# Substitutions in a minibinder to a Streptomyces peptidoglycan binding-like protein

The binder covered a surface formed by strands, a helical segment and neighbouring loops of its target, a peptidoglycan binding-like domain-containing protein from Streptomyces. This surface mixed aromatic and aliphatic side chains with lysines and exposed backbone. The starting design, a 65-residue minibinder, met it mainly through its first and third helices.

Target sequence: MNTYKRFRRTAMATVLAGGAVLGGFTATGAAHASEDTGVVDGSGNTHDDWGDEGTLKKGDEGSTVALWQTVLMADGAYWKDSEGTLQQFTEDDISGEYDSRTASATKYWQMGKGLDQTGKANPDCFSYADDNLGTVNKKGKIVYEGAVDDVTFKRKTVAGYDEQVYYVDYDDSYVPATY

Starting binder sequence: MTRKNMLRFLLMLSPNFEEKFQESKDPKYLKKHKELEEKIKKYENASDEEFPKFFQEILDKYKKN

Backbone model:
Amino acid sequence: MNTYKRFRRTAMATVLAGGAVLGGFTATGAAHASEDTGVVDGSGNTHDDWGDEGTLKKGDEGSTVALWQTVLMADGAYWKDSEGTLQQFTEDDISGEYDSRTASATKYWQMGKGLDQTGKANPDCFSYADDNLGTVNKKGKIVYEGAVDDVTFKRKTVAGYDEQVYYVDYDDSYVPATY
Amino acid sequence: MTRKNMLRFLLMLSPNFEEKFQESKDPKYLKKHKELEEKIKKYENASDEEFPKFFQEILDKYKKN
Repeated sequence: MNTYKRFRRTAMATVLAGGAVLGGFTATGAAHASEDTGVVDGSGNTHDDWGDEGTLKKGDEGSTVALWQTVLMADGAYWKDSEGTLQQFTEDDISGEYDSRTASATKYWQMGKGLDQTGKANPDCFSYADDNLGTVNKKGKIVYEGAVDDVTFKRKTVAGYDEQVYYVDYDDSYVPATY
Repeated sequence: MTRKNMLRFLLMLSPNFEEKFQESKDPKYLKKHKELEEKIKKYENASDEEFPKFFQEILDKYKKN
């Protein structure tokens, strides 16, 4: 059922430095995002686009945090507030600030995926999330098919970047997803 | 929060235990899988008042610190 998830987890754990960077992979601007470029990026098959994402954690901020929060909302991630009340992540929770709500929602999201419940949006999180990306259309639109809602990102060619850059609808416009 | 979305999460959670059993062959994961499947069947038609309580119990059981 989830053979891809097991294989990717093993490969990421075993070869942090280079196994996921296969020969043809590096030559083509492989379908992964990287903190080295400062953006969420990818090319080709969308299901590999987010494989080398950096880790987001409590205290982080920016448009990539908003991208992750958009994933949490689209998947209807559950979280617990300070009173212990179960909540569901909504559009109003997409703040661009990786707060305790985001950490709690990430833990429950990870529980559902069978991942370690760290509360940090790590490379494994992004690698599992990109399995829900559709195809990029002619206008650069790409749909994330969430468990409770579909949301639209954009993946566009941007001068100066080897791979296409993901854009998230944040603060009333699509902006590049930056770290 | 709807019954449909809560049930979807449980049905996503249950295969994770079967997967862990296939990887490790540790029977505790097969037991967890079967127990969760039985609870889902038992409570899938519970009242709108009771189903969320069951759901939260499951989340609390499998939440890690």

All structures and outcomes reported here were computed predictions, and none was measured in the laboratory. Each variant carried substitutions in the binder and was compared with the parent, the best design up to that point.

1. The substitution p.Asp60Ser caused a large fall in predicted affinity. In the parent, Asp60 on helix 3 formed a salt bridge with target Lys80, whereas the variant could not be placed reliably on the target. Serine is shorter and uncharged, so loss of this charge pair was the likely cause.

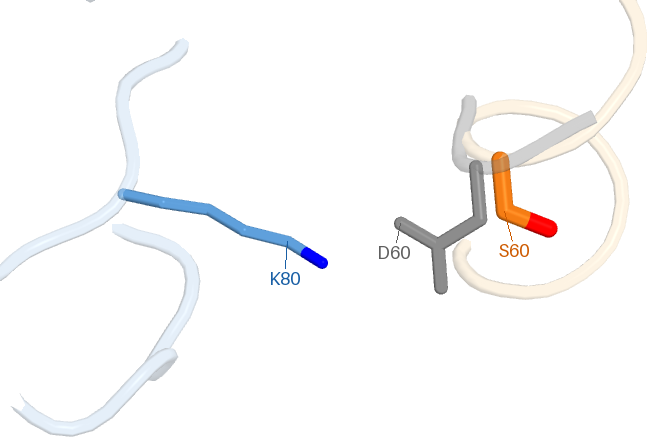
The p.Asp60Ser site beside target Lys80, with the old side chain in gray, the new one in orange and target residues in blue. Only one of the repeated predictions is pictured each time, with dashes for its possible hydrogen bonds; the text follows the consensus of the predictions, so the two can differ.

2. With p.Phe9Gln and p.Phe55Tyr together, predicted affinity fell steeply. Phe9 on helix 1 had rested against target Tyr78, Met111 and Gly112, and Phe55 on helix 3 against target Tyr78 and Leu86. No dependable complex emerged. Both substitutions brought polar groups into a largely hydrophobic contact, but their effects could not be separated.

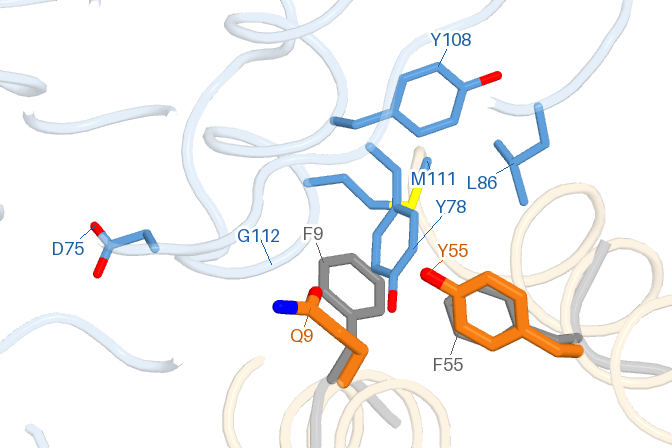
The p.Phe9Gln and p.Phe55Tyr sites with target Tyr78, Leu86, Met111 and Gly112.

3. Predicted affinity was essentially unchanged by p.Met12Gln, p.Glu19Gln and p.Tyr62Phe, and the parent was retained. Gln12 preserved the packing against target Gly112 and added a hydrogen bond to its backbone, while binder position 19 made no stable contact in either form. Phe62 still bonded to target Gln117 through its own main chain, which needs no tyrosine hydroxyl. Elsewhere, binder Lys63 gained packing on target Met111 and binder Asn16 lost its bond to that residue's backbone.

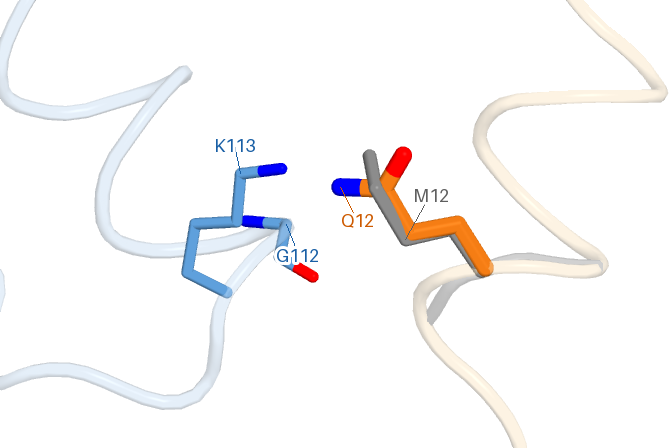
The p.Met12Gln site with target Gly112 and Lys113.

4. On its own, p.Phe55Gln sharply lowered predicted affinity. The phenyl ring had packed against target Tyr78 and Leu86, and without it the binding arrangement became uncertain. A flexible polar amide was probably a poor substitute for a broad nonpolar face against these strand residues.

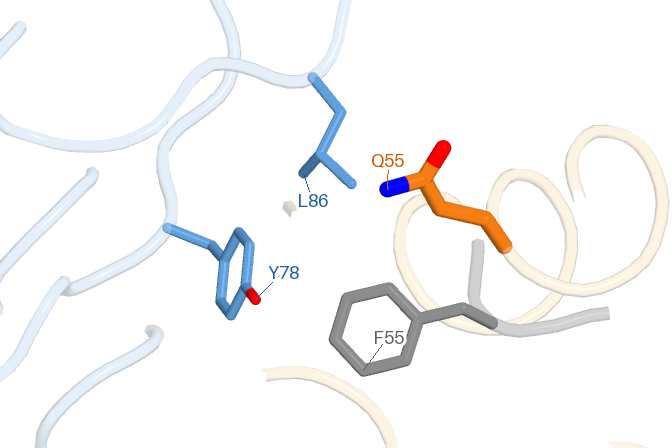
The p.Phe55Gln site with target Tyr78 and Leu86.

5. A large fall in predicted affinity followed p.Arg8Lys with p.Tyr43Lys. Arg8 on helix 1 had touched target Ala147 and hydrogen-bonded to its backbone, whereas Tyr43 on helix 2 had no persistent target contact. The variant gave no trustworthy pose. Lysine keeps the charge of arginine but lacks its reach and guanidinium group, a possible explanation that this pair could not establish.

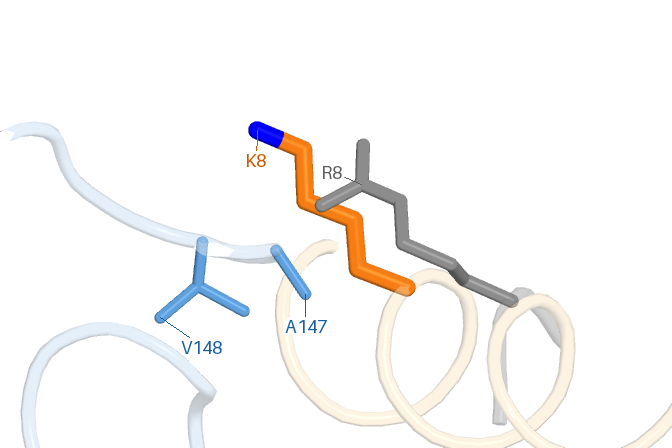
The p.Arg8Lys site with target Ala147 and Val148.

6. Combining p.Pro15Gly, p.Tyr43Lys and p.Lys63Asp raised predicted affinity, and this variant became the parent. Lys63, in the binder's C-terminal loop, had only grazed target Tyr108, Met111 and Gln117; Asp63 formed a salt bridge with target Lys107 and a hydrogen bond to Tyr108. Binder Gln56 also gained a bond to the backbone of target Gly84, while binder Leu13 lost contact with target Met111. Charge reversal near a lysine was a plausible contributor, although positions 15 and 43 could have acted indirectly without stable target contacts. The tolerance of Lys43 here pointed towards p.Arg8Lys as the difficulty in variant 5.

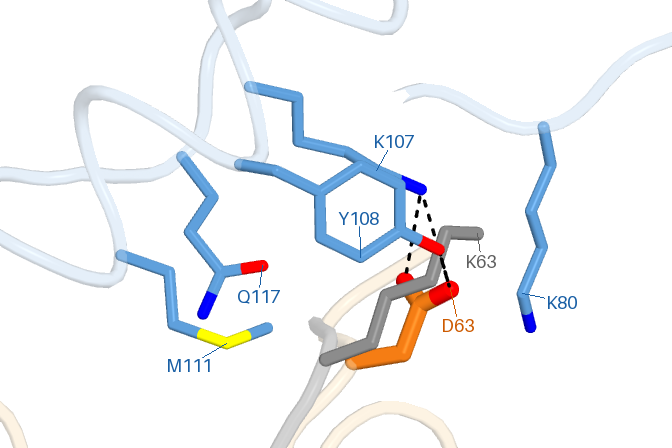
The p.Lys63Asp site with target Lys107, Tyr108, Met111 and Gln117.

7. The substitution p.Phe9Tyr left predicted affinity about level and was not kept. Tyr9 retained the packing against target Tyr78, Met111 and Gly112 and added hydrogen bonds to the backbone of Tyr108 and Gly112. Binder Leu13 regained target Met111, while binder Met1 lost target Gln88. The ring appeared to be the useful feature, with the new bonds perhaps only repaying the cost of removing water from the hydroxyl.

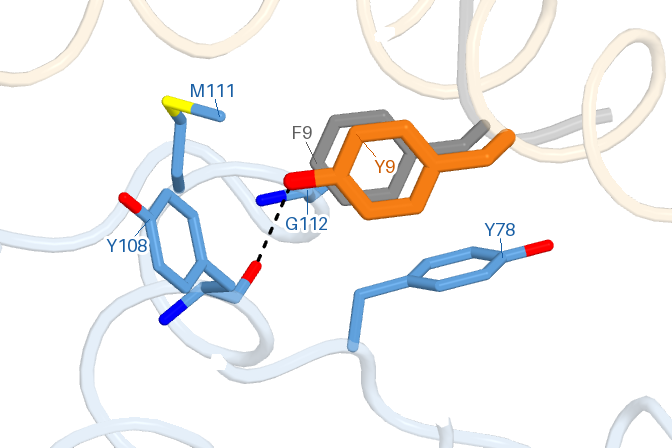
The p.Phe9Tyr site with target Tyr78, Tyr108, Met111 and Gly112.

8. When p.Leu11Val, p.Glu19Phe and p.Asp60Arg were introduced, predicted affinity fell heavily. Neither Leu11 nor Glu19 on helix 1 had held a stable target contact, but Asp60 had paired with target Lys80. The new complex was too uncertain to interpret. Arginine would set like charges side by side, a reading consistent with variant 1, although the other substitutions may have contributed.

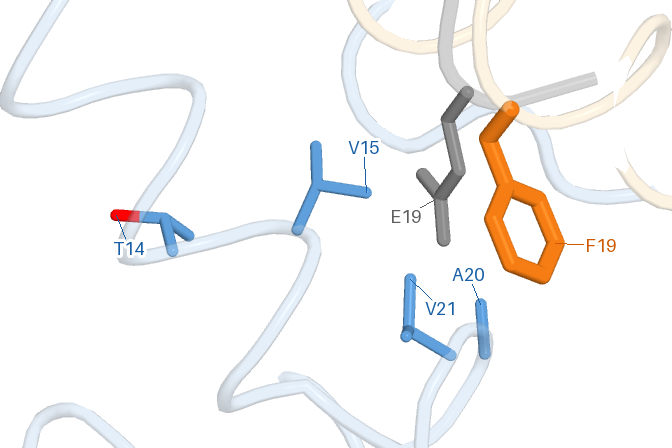
The p.Glu19Phe site with target Thr14, Val15, Ala20 and Val21.

9. The set p.Met6Val, p.Glu19Asn and p.Asp63Tyr also produced a large drop in predicted affinity. In the parent, the main chain of Met6 bonded to target Tyr78, Asp63 engaged target Lys107 and Tyr108, and Glu19 had no lasting contact. No reliable pose remained. Tyrosine removed the salt bridge and β-branched valine may have disturbed helix 1, but responsibility could not be assigned.

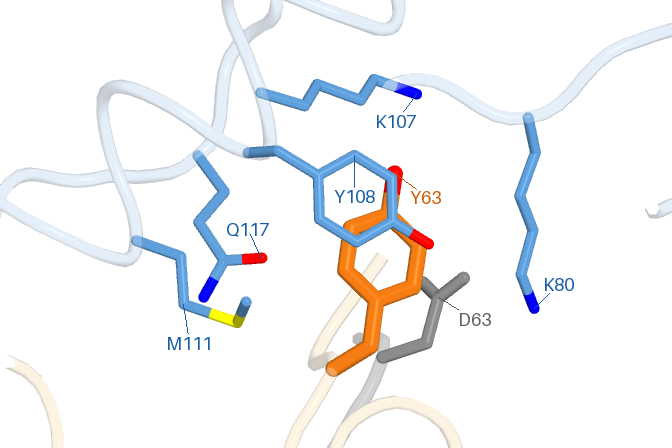
The p.Asp63Tyr site with target Lys107, Tyr108, Met111 and Gln117.

10. Predicted affinity held roughly steady with p.Glu19Asn and p.Lys64Asp, so the parent stood. Like lysine, Asp64 in the terminal loop lay against target Gln117 and bonded to it through the main chain, which probably explained why charge reversal mattered little. Binder Asn19 made no stable contact, and its tolerance shifted suspicion in variant 9 to the other two substitutions.

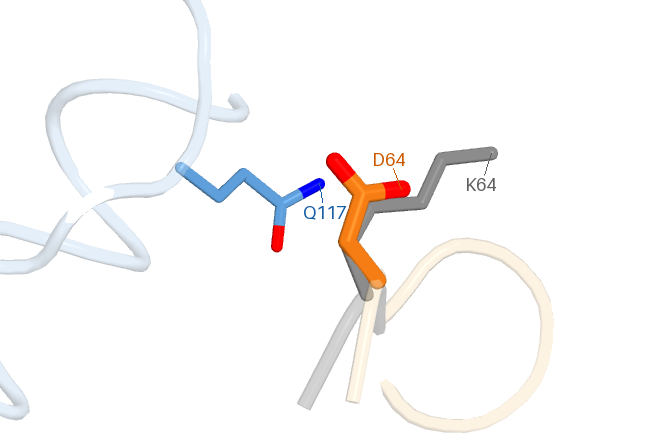
The p.Lys64Asp site with target Gln117.

11. Predicted affinity rose with p.Leu11Tyr alone, which was carried forward. Neither side chain contacted the target consistently from this position on helix 1. However, binder Met6 gained packing on target Tyr78 and binder Leu13 on target Met111. The tyrosine may have altered how the helix sat, but its own contacts did not explain the rise.

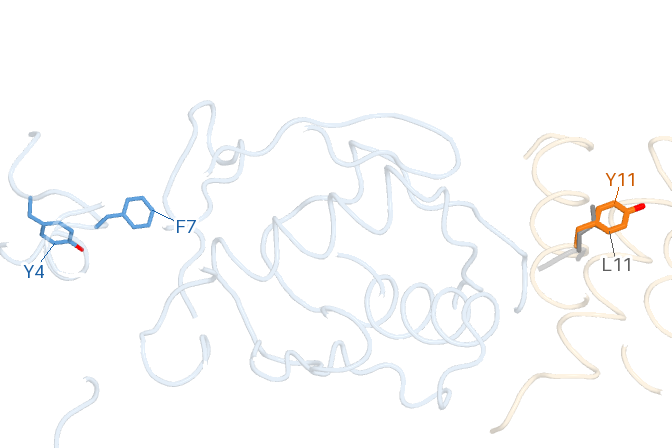
The p.Leu11Tyr site with target Tyr4 and Phe7.

12. Introducing p.Met1Trp at the binder's N-terminus reduced predicted affinity. Methionine had fitted against target Tyr78, Leu86 and Gln88, whereas tryptophan only brushed Gln88. Binder Met6 also lost its packing on target Tyr78, and binder Arg8 its bond to the backbone of target Ala147. The rigid indole was probably too bulky for a site that accommodated a flexible chain.

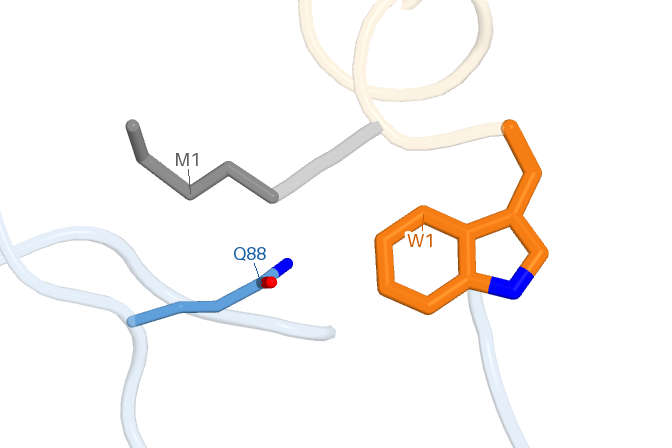
The p.Met1Trp site with target Gln88.

13. The pair p.Met1Leu and p.Met12Glu made little difference to predicted affinity and was not adopted. Leu1 kept target Tyr78 and Leu86 and exchanged Gln88 for Gln87, suggesting that another aliphatic chain could serve. Glu12 stayed against target Gly112 and added packing and a salt bridge with target Lys113. Binder Asn5 gained bonds to target Tyr78 and the Gly76 backbone, while binder Arg8 lost its bond to target Ala147. The additional polar contacts thus brought no evident net benefit.

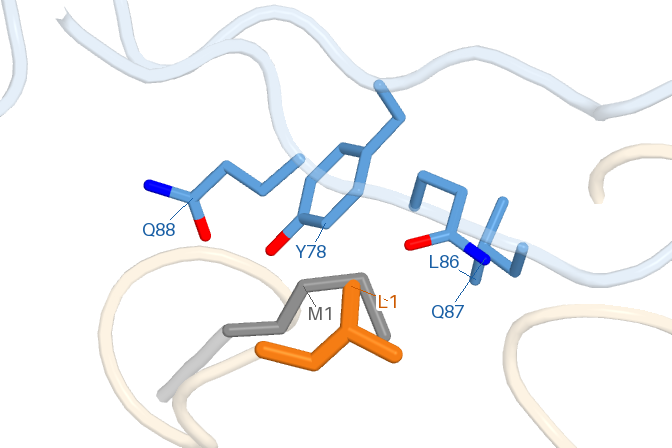
The p.Met1Leu site with target Tyr78, Leu86, Gln87 and Gln88.

14. Together, p.Lys20Gln, p.Gln56Asn and p.Tyr62Trp lowered predicted affinity. Gln56 on helix 3 had packed against target Lys80 and reached the backbone of target Gly84; the shorter asparagine bonded to Lys80 instead. Trp62 kept the main-chain bond to target Gln117 but lost packing on Met111, and Gln20 gave up a marginal contact with target Gly114. Among other shifts, binder Leu59 left target Leu86 and gained Lys80. Poorer nonpolar packing along helix 3 was a possible cause, though no substitution was isolated.

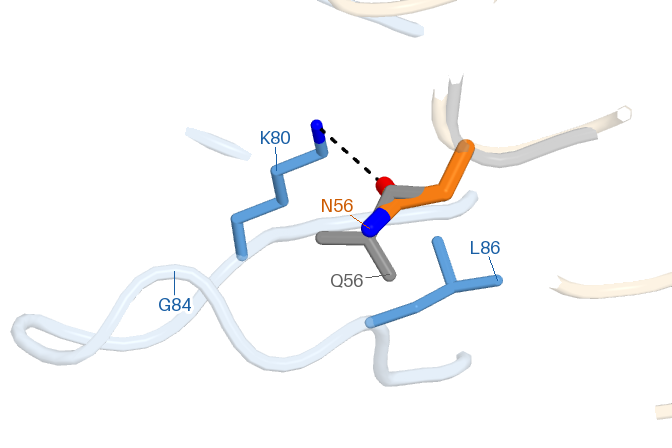
The p.Gln56Asn site with target Lys80, Gly84 and Leu86.

15. Predicted affinity fell markedly with p.Asn5Arg, p.Arg8Tyr and p.Asn16Asp, all on helix 1. In the parent, the Asn5 main chain bonded to target Tyr78, Arg8 to the backbone of target Ala147, and Asn16 to the backbone of target Met111 and Gly112. The variant could not be positioned with confidence. Aspartate cannot donate side-chain hydrogen bonds to backbone carbonyls as asparagine can, but either accompanying substitution might also have been responsible.

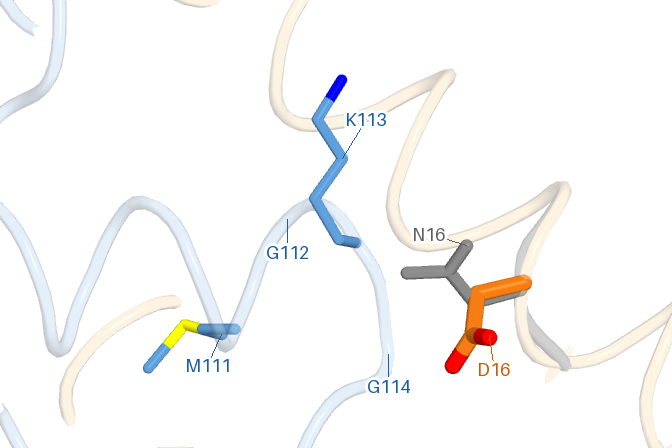
The p.Asn16Asp site with target Met111, Gly112, Lys113 and Gly114.

16. With p.His33Tyr and p.Asp63Phe, predicted affinity rose, giving a new parent. Phe63 exchanged the salt bridge and hydrogen bond of aspartate for packing against target Lys107, Tyr108 and Met111. Position 33 on helix 2 had no stable target contact before or after, and binder Met6 lost its contacts with target Tyr78. Covering nonpolar surface, including the hydrocarbon part of the lysine, may have outweighed the charge pair, although Tyr33 could have contributed. The similar Tyr63 in variant 9 differed by a hydroxyl and was accompanied by Val6, and either might account for the contrast.

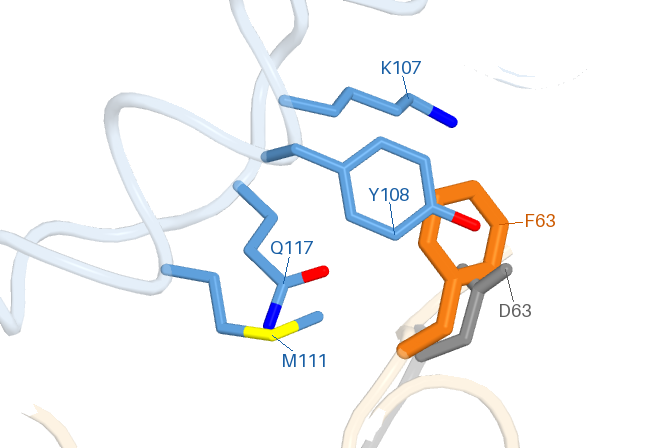
The p.Asp63Phe site with target Lys107, Tyr108, Met111 and Gln117.

17. The combination of p.Asn5His and p.Phe63Asp brought predicted affinity down. Asn5 had scarcely reached target Tyr78 and Val148, whereas His5 packed on both and on Gly76, and bonded to target Tyr78, Gln88 and the Asp75 backbone. Binder Met6 regained target Tyr78. Asp63 restored the polar interactions with target Lys107 and Tyr108 but gave up packing on Lys107 and Met111. A fall despite richer hydrogen bonding supported the value of Phe63, although a cost from His5 was not excluded.

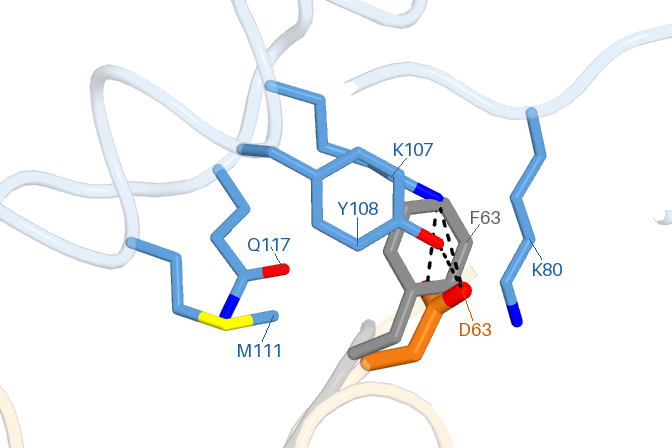
The p.Phe63Asp site with target Lys107, Tyr108, Met111 and Gln117.

Variant 16 was the best design overall, with a confidently modelled interface and a predicted affinity far above that of the start. It carried p.Leu11Tyr, p.Pro15Gly, p.His33Tyr, p.Tyr43Lys and p.Lys63Phe. In this complex, binder Tyr11 packed against the target's Met1.

Final binder sequence: MTRKNMLRFLYMLSGNFEEKFQESKDPKYLKKYKELEEKIKKKENASDEEFPKFFQEILDKYFKN

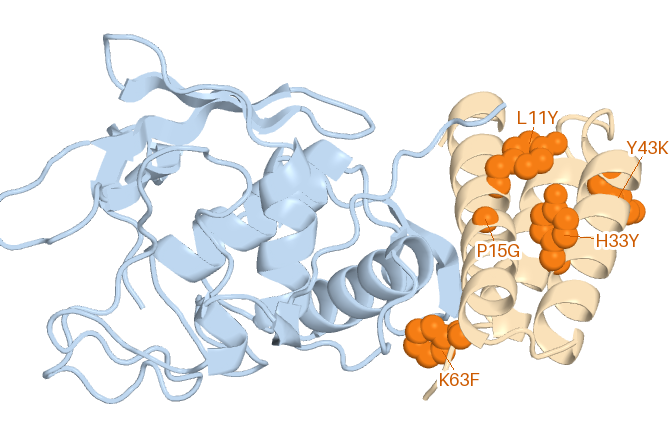
The final complex, with the target in pale blue, the binder in pale orange and side chains that differ from the start as orange spheres.

Taken together, the predictions favored nonpolar coverage of target Tyr78, Leu86, Tyr108 and Met111. On the binder, this meant a methionine-like aliphatic chain at position 1, an aromatic ring at 9, and phenylalanine at 55 and probably 63, with Leu13 and Leu59 completing the packing. Tyrosine was favored at 11, for reasons that remained unclear. Among the binder's polar residues, an acid at 60 facing target Lys80 had the clearest support. Evidence from combined substitutions also favored keeping Asn16 against the backbone of target Met111 and Gly112, Gln56 within reach of target Gly84, and Arg8, although the arginine held no stable contact in the final complex.

Binder positions 12 and 64 tolerated changes of polarity or charge, and position 62 accepted phenylalanine, the bonds from 62 and 64 to target Gln117 being made by the main chain. The predictions argued against removing the acid at 60, placing a polar amide at 55 or putting tryptophan at 1, and against assuming that more hydrogen bonds or salt bridges would by themselves raise predicted affinity.